User: How can a small protein hold on to a site made mostly of loops, where greasy side chains lie among charged ones? The target is 2-amino-4-hydroxy-6-hydroxymethyldihydropteridine pyrophosphokinase from Spirochaetota, and the binder is a 74-residue helical miniprotein.

Target: MEKVWLGLGSNKGDSSSILDSAIQELGGFLYELRRSGLWRSRARYYNDQQDFLNLAVSGFTNLTPRELLIQIHRIEANHGRDRSKEIKKGPRTLDIDILIYDQKIFAEPDLIIPHPGLAERKFALLPLLELDYELIHPGLGISLRELAACLPPQGIYPVNNNRYDWPYSE

Starting binder: MKEKFKELFKIIEEELKYLEKNGSSEESESLVKLYTLVKKALKKKGYDEEVGYLENIIKRLKDLIEEEEKKKKQ

Predicted starting complex, target first:
Amino acid sequence: MEKVWLGLGSNKGDSSSILDSAIQELGGFLYELRRSGLWRSRARYYNDQQDFLNLAVSGFTNLTPRELLIQIHRIEANHGRDRSKEIKKGPRTLDIDILIYDQKIFAEPDLIIPHPGLAERKFALLPLLELDYELIHPGLGISLRELAACLPPQGIYPVNNNRYDWPYSE
Amino acid sequence: MKEKFKELFKIIEEELKYLEKNGSSEESESLVKLYTLVKKALKKKGYDEEVGYLENIIKRLKDLIEEEEKKKKQ
Repeated sequence: MEKVWLGLGSNKGDSSSILDSAIQELGGFLYELRRSGLWRSRARYYNDQQDFLNLAVSGFTNLTPRELLIQIHRIEANHGRDRSKEIKKGPRTLDIDILIYDQKIFAEPDLIIPHPGLAERKFALLPLLELDYELIHPGLGISLRELAACLPPQGIYPVNNNRYDWPYSE
Repeated sequence: MKEKFKELFKIIEEELKYLEKNGSSEESESLVKLYTLVKKALKKKGYDEEVGYLENIIKRLKDLIEEEEKKKKQ
């Protein structure tokens, strides 16, 4: 079995409940599933009306990357969406990305692992660091801590009451 | 250029275009640090073409920083 890390995001509808439902469905085929806490991020475009909620999930699978992507698309569709009708750059009910699949590198036109945006996006890096502080980017050989420390502020915050100072958020 | 890096460099180019229009020296300085780190990792792995691309990106970011510093002093 291979260990995988997924990024989940939502900024349309009851985002917290949508993410909980998605995690429950992922538990149907990921073993030893673990999740991060919620993180809030600001959308870069002004046409979004609410912030994104993001989190990361880890687990083990016997699915190939292509088979995993098929299951991900099925879960996304279950949460209300004909992707052919959604506004591009607009609100999204549920997004699930494959961020890391074991130590493997995949480069097919519609399936690139590690996710190509991983090194530059705190909304993906910070939840992963919550799950595994020692995680290394498989393609670059650079720790996710070091990547996150290099990035400028991106408006990413833990969804906590007033208790947490995460040193990489801003 | 290796296929696995093409989408990454597309993302980098989009970010650079955004910074040329809307960015600050602080954002550009952070990305110089990031891409210098990535460049060193890729150089260690022998990705010479990709290193050359990143060197160009880093130079463009440094030029943006210098241009903004000149505007602030005027």

Expert: It has to cover the nonpolar surface while leaving polar groups access to water or a partner. The binder's first helix runs past the target's Ile105, Pro116 and Arg44, and its second past Glu120 and the stretch from Leu140 to Pro152. All structures and binding outcomes here are computed, not measured. Each mutant is compared with the template, the best design so far.

User: After glutamate 3 to lysine and alanine 41 to isoleucine, is the binder predicted to bind more or less avidly?

Expert: Far less avidly, it seems. In the first helix, Glu3 only grazes the target's Ala107; in the second, Ala41 rests against the target's Ile142. Isoleucine may be too bulky there, but the mutant cannot be placed reliably, and neither mutation is tested alone.

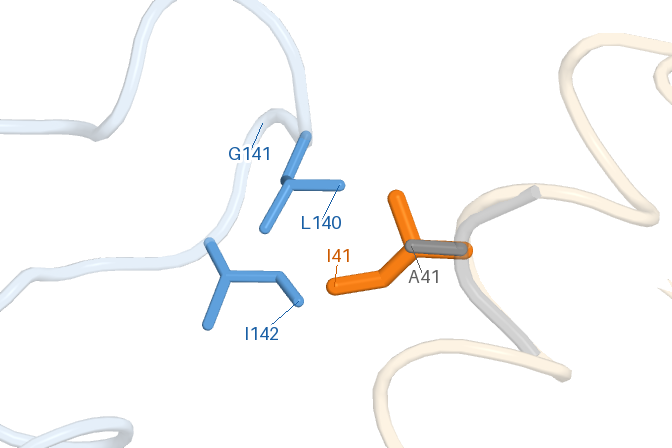
Alanine 41 to isoleucine, overlaid on the template's pose near target Leu140, Gly141 and Ile142, with the old side chain gray, the new orange and target residues blue. Only one of the repeated predictions is pictured each time, with dashes for its possible hydrogen bonds; only those that persist from model to model count as bonds in the text.

User: What is the verdict on leucine 34 to isoleucine with tyrosine 35 to isoleucine?

Expert: Strongly detrimental, by prediction. In the template's second helix, Leu34 lies against the target's Cys150, and Tyr35 covers and hydrogen-bonds to its Glu120. Isoleucine cannot make that bond, and its branching near the backbone may fit poorly at either position. No dependable binding arrangement emerges.

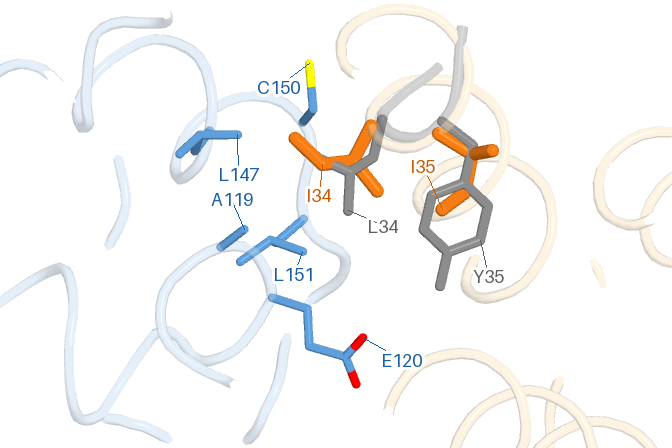
Leucine 34 and tyrosine 35 to isoleucine, with target Glu120, Leu147 and Cys150.

User: Is phenylalanine 5 to tyrosine a gain or a loss for predicted binding?

Expert: Seemingly a loss. Neither ring keeps steady contact with the target from this first-helix position, so the contacts do not explain the cost of the added hydroxyl.

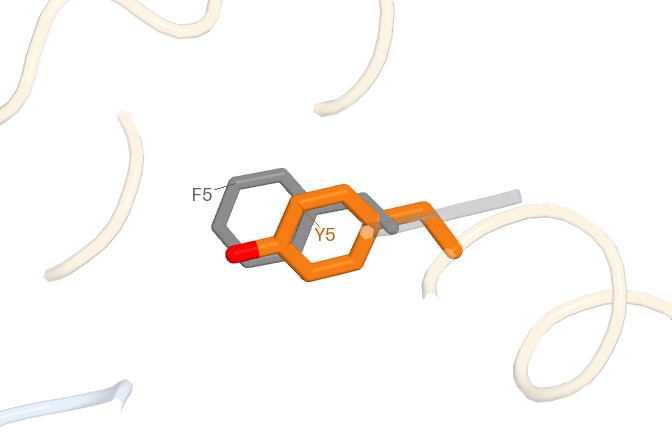
Phenylalanine 5 to tyrosine, with no target residue near enough to draw.

User: Would the binder be expected to bind better or worse after glutamate 7 to alanine and isoleucine 11 to valine?

Expert: Better, by prediction, and this becomes the template. Ala7 keeps the glutamate's contacts with the target's Ile112 and Pro116, while Val11 stays against Pro116 and adds Gly117. Further along the first helix, Tyr18 gains the target's Tyr45, although the binder's Glu15 now approaches the like-charged Glu120. Smaller, uncharged side chains may let the helix settle closer, but the credit belongs to the pair.

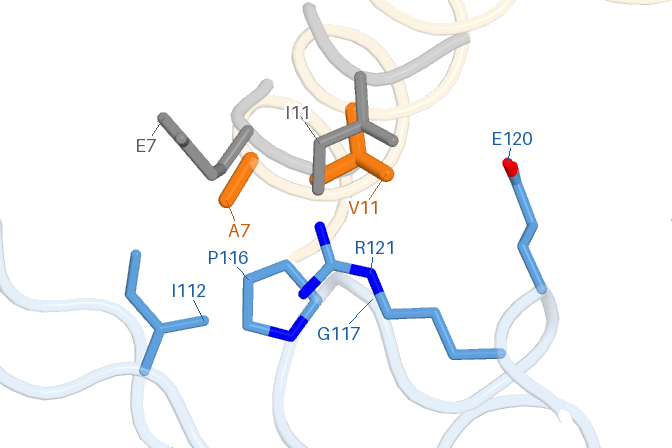
Glutamate 7 to alanine and isoleucine 11 to valine, with target Ile112, Pro116 and Gly117.

User: Would lysine 33 to leucine hurt the binder's modelled grip?

Expert: Yes, it is predicted to weaken binding greatly. Both side chains merely brush the target's Cys150 from the second helix. Leucine gives up a charge without gaining contact, though the contacts leave so large a loss unexplained.

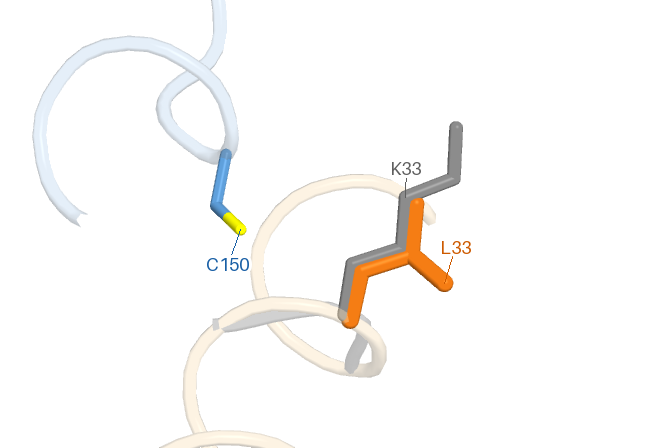
Lysine 33 to leucine, beside target Cys150.

User: Does the lysine 45 to leucine mutant retain less predicted affinity than the template?

Expert: No, it should retain about the same, and the template stays. Late in the second helix, Lys45 skims the target's Gly139, Leu140 and Gly141. Leucine skims Gly139 and Leu140, and the binder's Leu42 comes against Leu140. This position seems too peripheral to reward a greasy side chain.

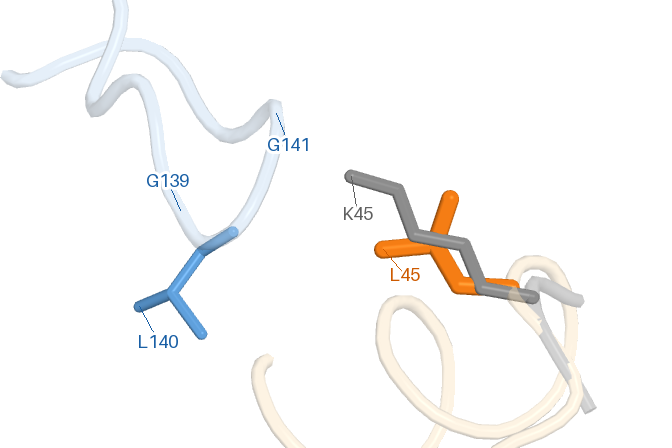
Lysine 45 to leucine, with target Gly139, Leu140 and Gly141.

User: After glutamate 27 to aspartate and lysine 45 to histidine, is modelled binding more or less avid?

Expert: Less avid, it seems. Early in the second helix, Glu27 leans on the target's Pro152, which the shorter aspartate hardly reaches. His45 loses the lysine's light contacts, and the binder's Val11 leaves the target's Gly117. Lost reach is a plausible cause, but either mutation could be responsible.

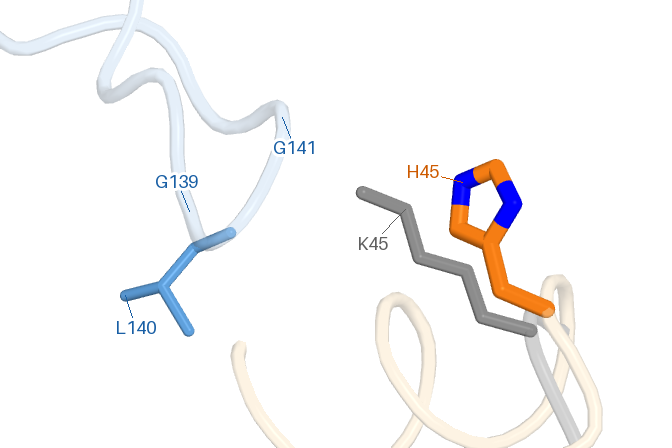
Lysine 45 to histidine, near target Gly139, Leu140 and Gly141.

User: And the verdict on glutamate 27 to tyrosine with serine 30 to tyrosine?

Expert: Predicted to be very detrimental. Both original residues touch the target's Pro152. Aromatic rings often stack well on proline, but these may crowd each other or the target's loop. That remains a guess, since the mutant has no trustworthy placement.

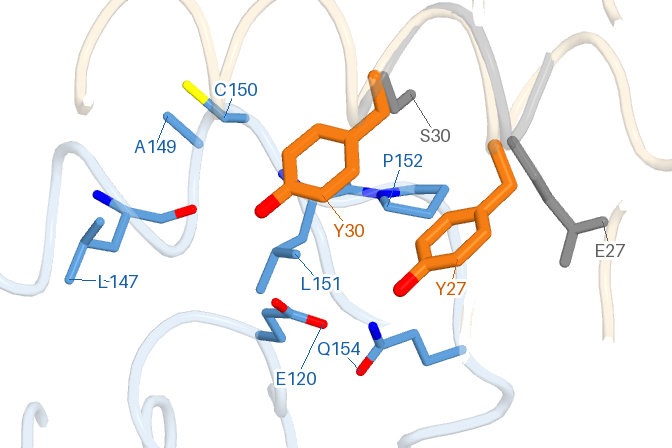
Glutamate 27 and serine 30 to tyrosine, overlaid on the template's pose near target Cys150, Leu151 and Pro152.

User: Is isoleucine 12 to arginine with glutamate 15 to aspartate a predicted gain or loss?

Expert: Seemingly a large loss. Ile12 just touches the target's Glu120, whereas Arg12 brings positive charge near its Arg121. Asp15 loses the glutamate's salt bridge to the target's Arg44 yet remains near Glu120. The first helix appears to shift: Phe9 meets the target's Ala119 and Glu120, while Lys4 and Ala7 lose their hold on Ile105, Ile112 and Pro116. Both mutations plausibly worsen the charge pairing.

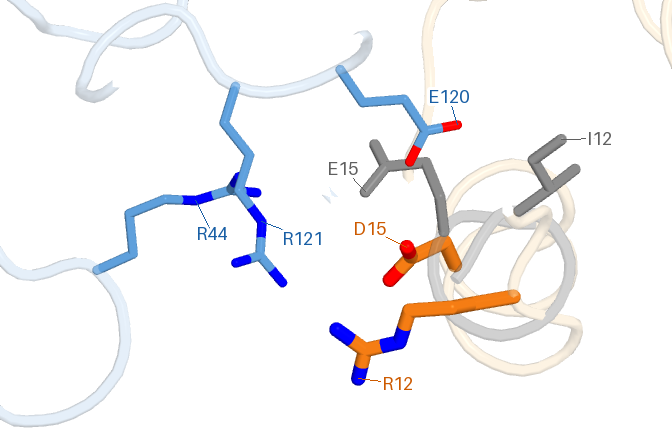
Isoleucine 12 to arginine and glutamate 15 to aspartate, with target Arg44, Glu120 and Arg121.

User: Should the binder bind better or worse, by prediction, after leucine 31 to tyrosine?

Expert: Better, and this is the new template. From the second helix, Leu31 scarcely reaches the target's Leu151. Tyr31 lies against Leu151 and Pro152 and hydrogen-bonds to Gln154. The predicted gain probably comes from a ring that covers nonpolar surface and delivers its hydroxyl to a polar partner.

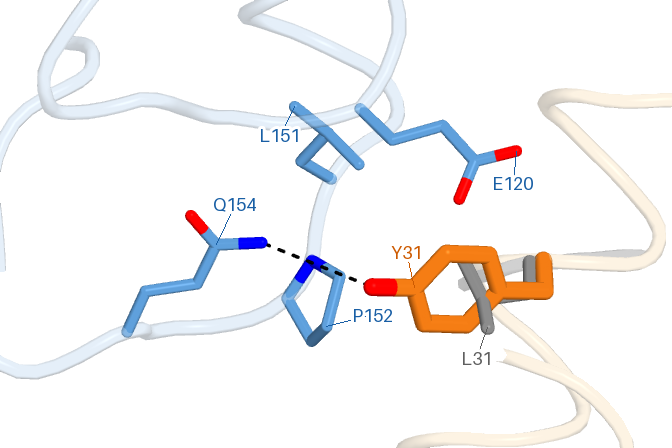
Leucine 31 to tyrosine, with target Leu151, Pro152 and Gln154.

User: Would tyrosine 35 to aspartate with tyrosine 47 to lysine hurt the modelled grip?

Expert: Yes, binding is expected to weaken severely. Tyr47 sits in a binder loop with no lasting target contact, while Tyr35 is bonded to the target's Glu120. Aspartate would set acid against acid, making it the likelier culprit, but this pair cannot separate the effects and yields no reliable complex.

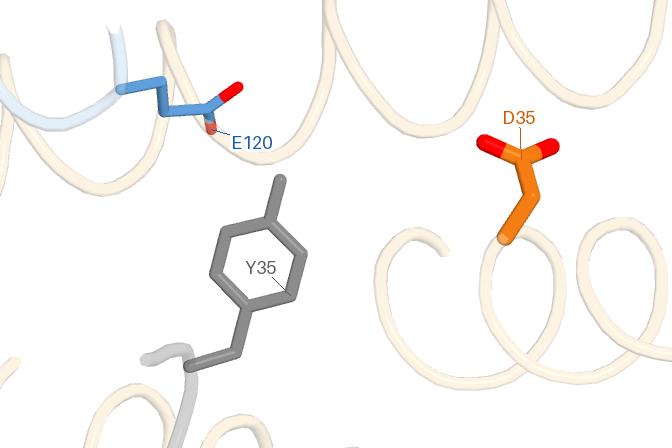
Tyrosine 35 to aspartate, overlaid on the template's pose beside target Glu120.

User: With lysine 4 to alanine and lysine 62 to glutamate, does the mutant retain less predicted affinity than the template?

Expert: No, it is predicted to hold more, and it becomes the template. Lys4 rests on the target's Ile105; Ala4 only brushes Ile105, Ala107 and Ile112, but the binder's Met1 now settles onto Ile105. Position 62, in the third helix, has no steady target contact either way. Alanine may make room for methionine, or the lower positive charge may help; neither mutation is isolated.

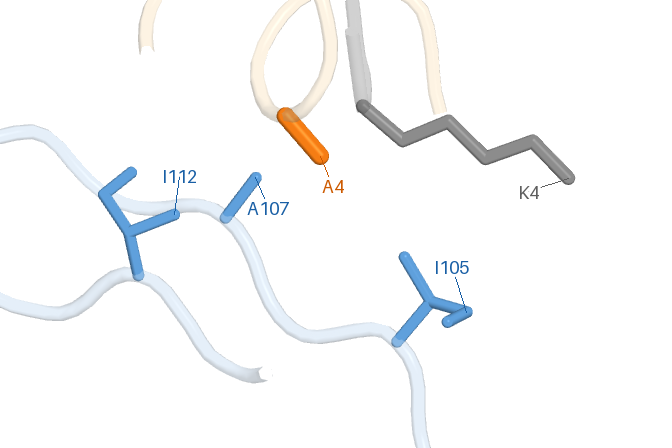
Lysine 4 to alanine, with target Ile105, Ala107 and Ile112.

User: After leucine 34 to histidine, is predicted binding more or less avid?

Expert: Much less avid, it seems. Leu34 nestles against the target's Leu147 and Cys150. Histidine keeps those contacts, adds Leu151, and hydrogen-bonds to Glu120 and the backbone of Ala119, while the binder's Met1 leaves Ile105. The new bonds probably fail to repay the cost of taking a polar ring out of water and into a greasy patch.

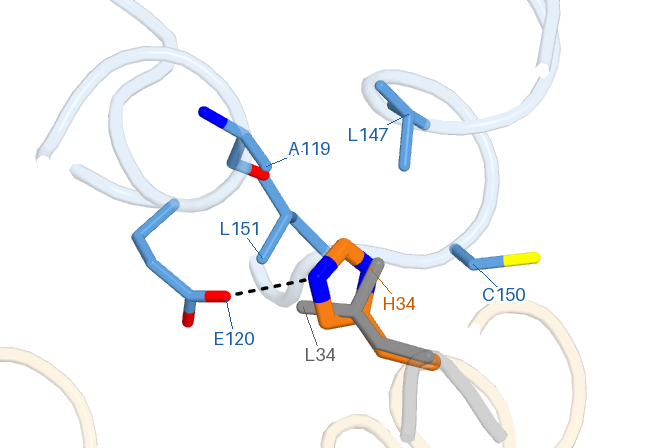
Leucine 34 to histidine, with target Ala119, Glu120, Leu147, Cys150 and Leu151.

User: What is the verdict on phenylalanine 5 to tyrosine together with leucine 34 to histidine?

Expert: Heavily detrimental in the prediction. His34 makes the same contacts, and Tyr5, unlike phenylalanine, hydrogen-bonds to the backbone of the target's Gly139. The binder's Leu42 and Lys45 gain Leu140, but Met1 loses Ile105 and Glu14 loses its salt bridge to the target's Lys89. Histidine alone is enough to produce a loss this large.

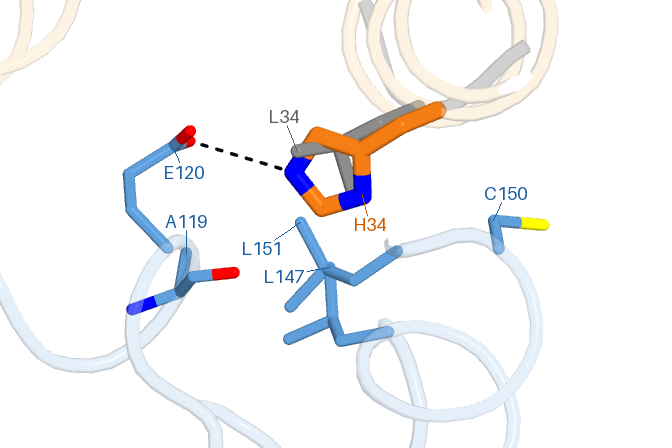
Leucine 34 to histidine in the Tyr5 mutant, with target Ala119, Glu120 and Leu147.

User: Is lysine 2 to serine with leucine 34 to histidine a gain or a loss in the prediction?

Expert: Seemingly a loss, though milder than with histidine alone. His34 repeats its hydrogen bonds, and the binder's Met1 and Glu14 again lose their partners. Neither lysine nor serine at position 2 steadily touches the target, so the contacts do not explain the softening.

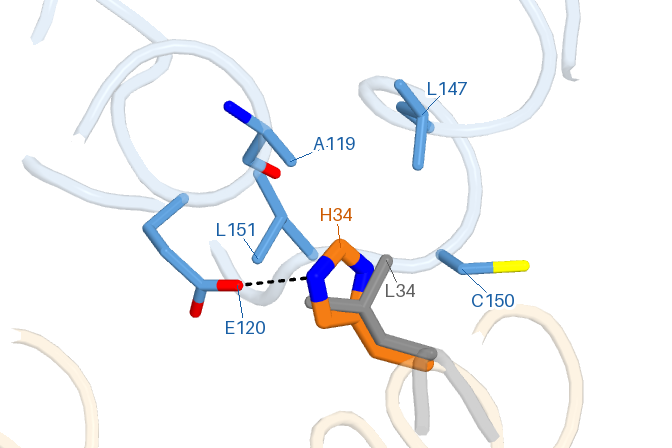
Leucine 34 to histidine in the Ser2 mutant, with target Ala119, Glu120 and Cys150.

User: On the present template, would modelled binding be better or worse after phenylalanine 5 to tyrosine alone?

Expert: Neither; it should be similar, so phenylalanine stays. Tyr5 gains the bond to the target's Gly139 backbone, perhaps offset by Met1 leaving Ile105 and Glu14 leaving Lys89. The same mutation is unfavorable on the starting binder, so its effect seems to depend on its surroundings.

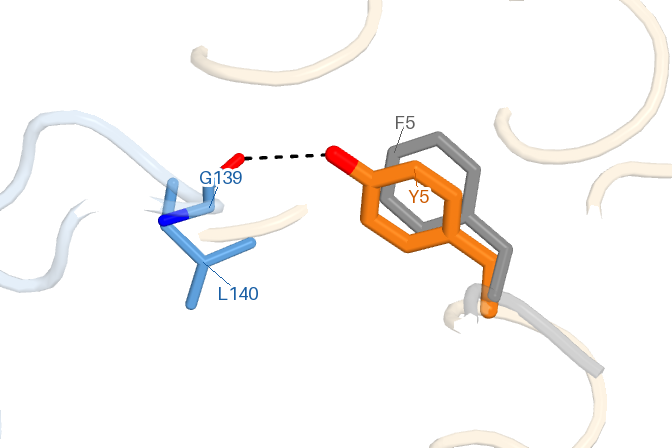
Phenylalanine 5 to tyrosine, with target Gly139 and Leu140.

User: Would tyrosine 35 to aspartate by itself hurt the predicted grip?

Expert: Yes, it is expected to weaken binding drastically, with no credible bound arrangement. This mutation therefore suffices without the change at position 47. It removes the ring and hydroxyl that engage the target's Glu120, and probably adds charge repulsion.

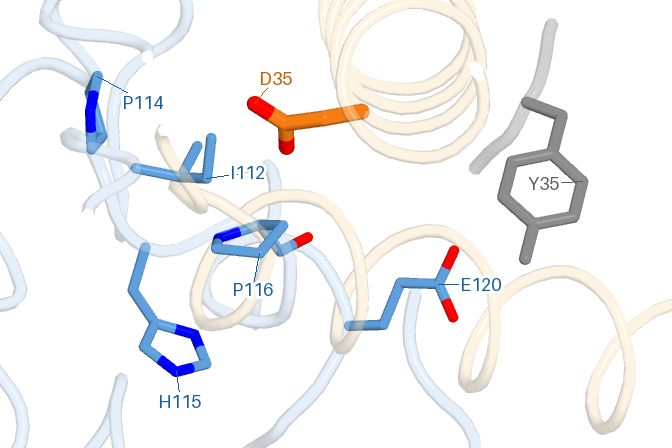
Tyrosine 35 to aspartate alone, overlaid on the template's pose near target His115, Pro116 and Glu120.

User: Which design comes out best overall?

Expert: The one carrying lysine 4 to alanine, glutamate 7 to alanine, isoleucine 11 to valine, leucine 31 to tyrosine and lysine 62 to glutamate. It is predicted to bind far better than the starting binder, with a confidently modelled interface.

Final binder: MKEAFKALFKVIEEELKYLEKNGSSEESESYVKLYTLVKKALKKKGYDEEVGYLENIIKRLEDLIEEEEKKKKQ

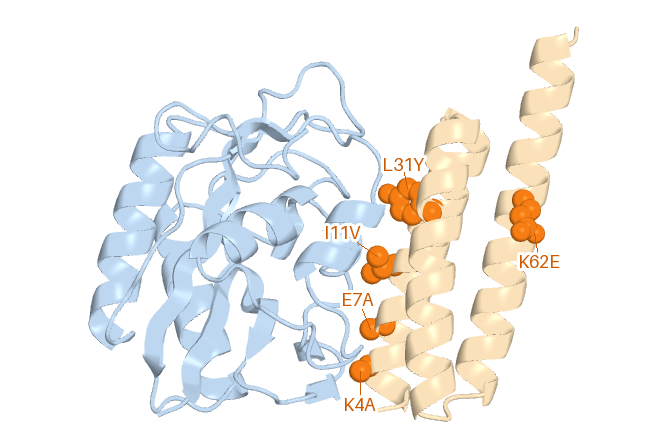
The final complex, with the target pale blue, the binder pale orange and side chains that differ from the start as orange spheres.

User: What does this target want from a binder?

Expert: On the second helix, the predictions favor Tyr31 reaching the target's Leu151, Pro152 and Gln154, nonpolar Leu34 against Leu147 and Cys150, and Tyr35 bonding to Glu120. The binder's Leu37, Val38 and Ala41 cover the patch around the target's Leu140 and Ile142, while Glu27 and Ser30 meet Pro152.

On the first helix, they favor small side chains at 4, 7 and 11, along the target's Ile105, Ile112 and Pro116, with Met1 on Ile105. The binder's Glu14 and Glu15 pair with the target's Lys89 and Arg44, and Tyr18 lies against Arg44 and Tyr45.

They disfavor histidine at 34, aspartate at 35 and leucine at 33. On evidence from paired mutations only, they also caution against bulk at 27, 30 and 41, shorter acids at 15 and 27, and positive charge at 12. Extra hydrogen bonds appear worthwhile when they preserve the nonpolar fit around them.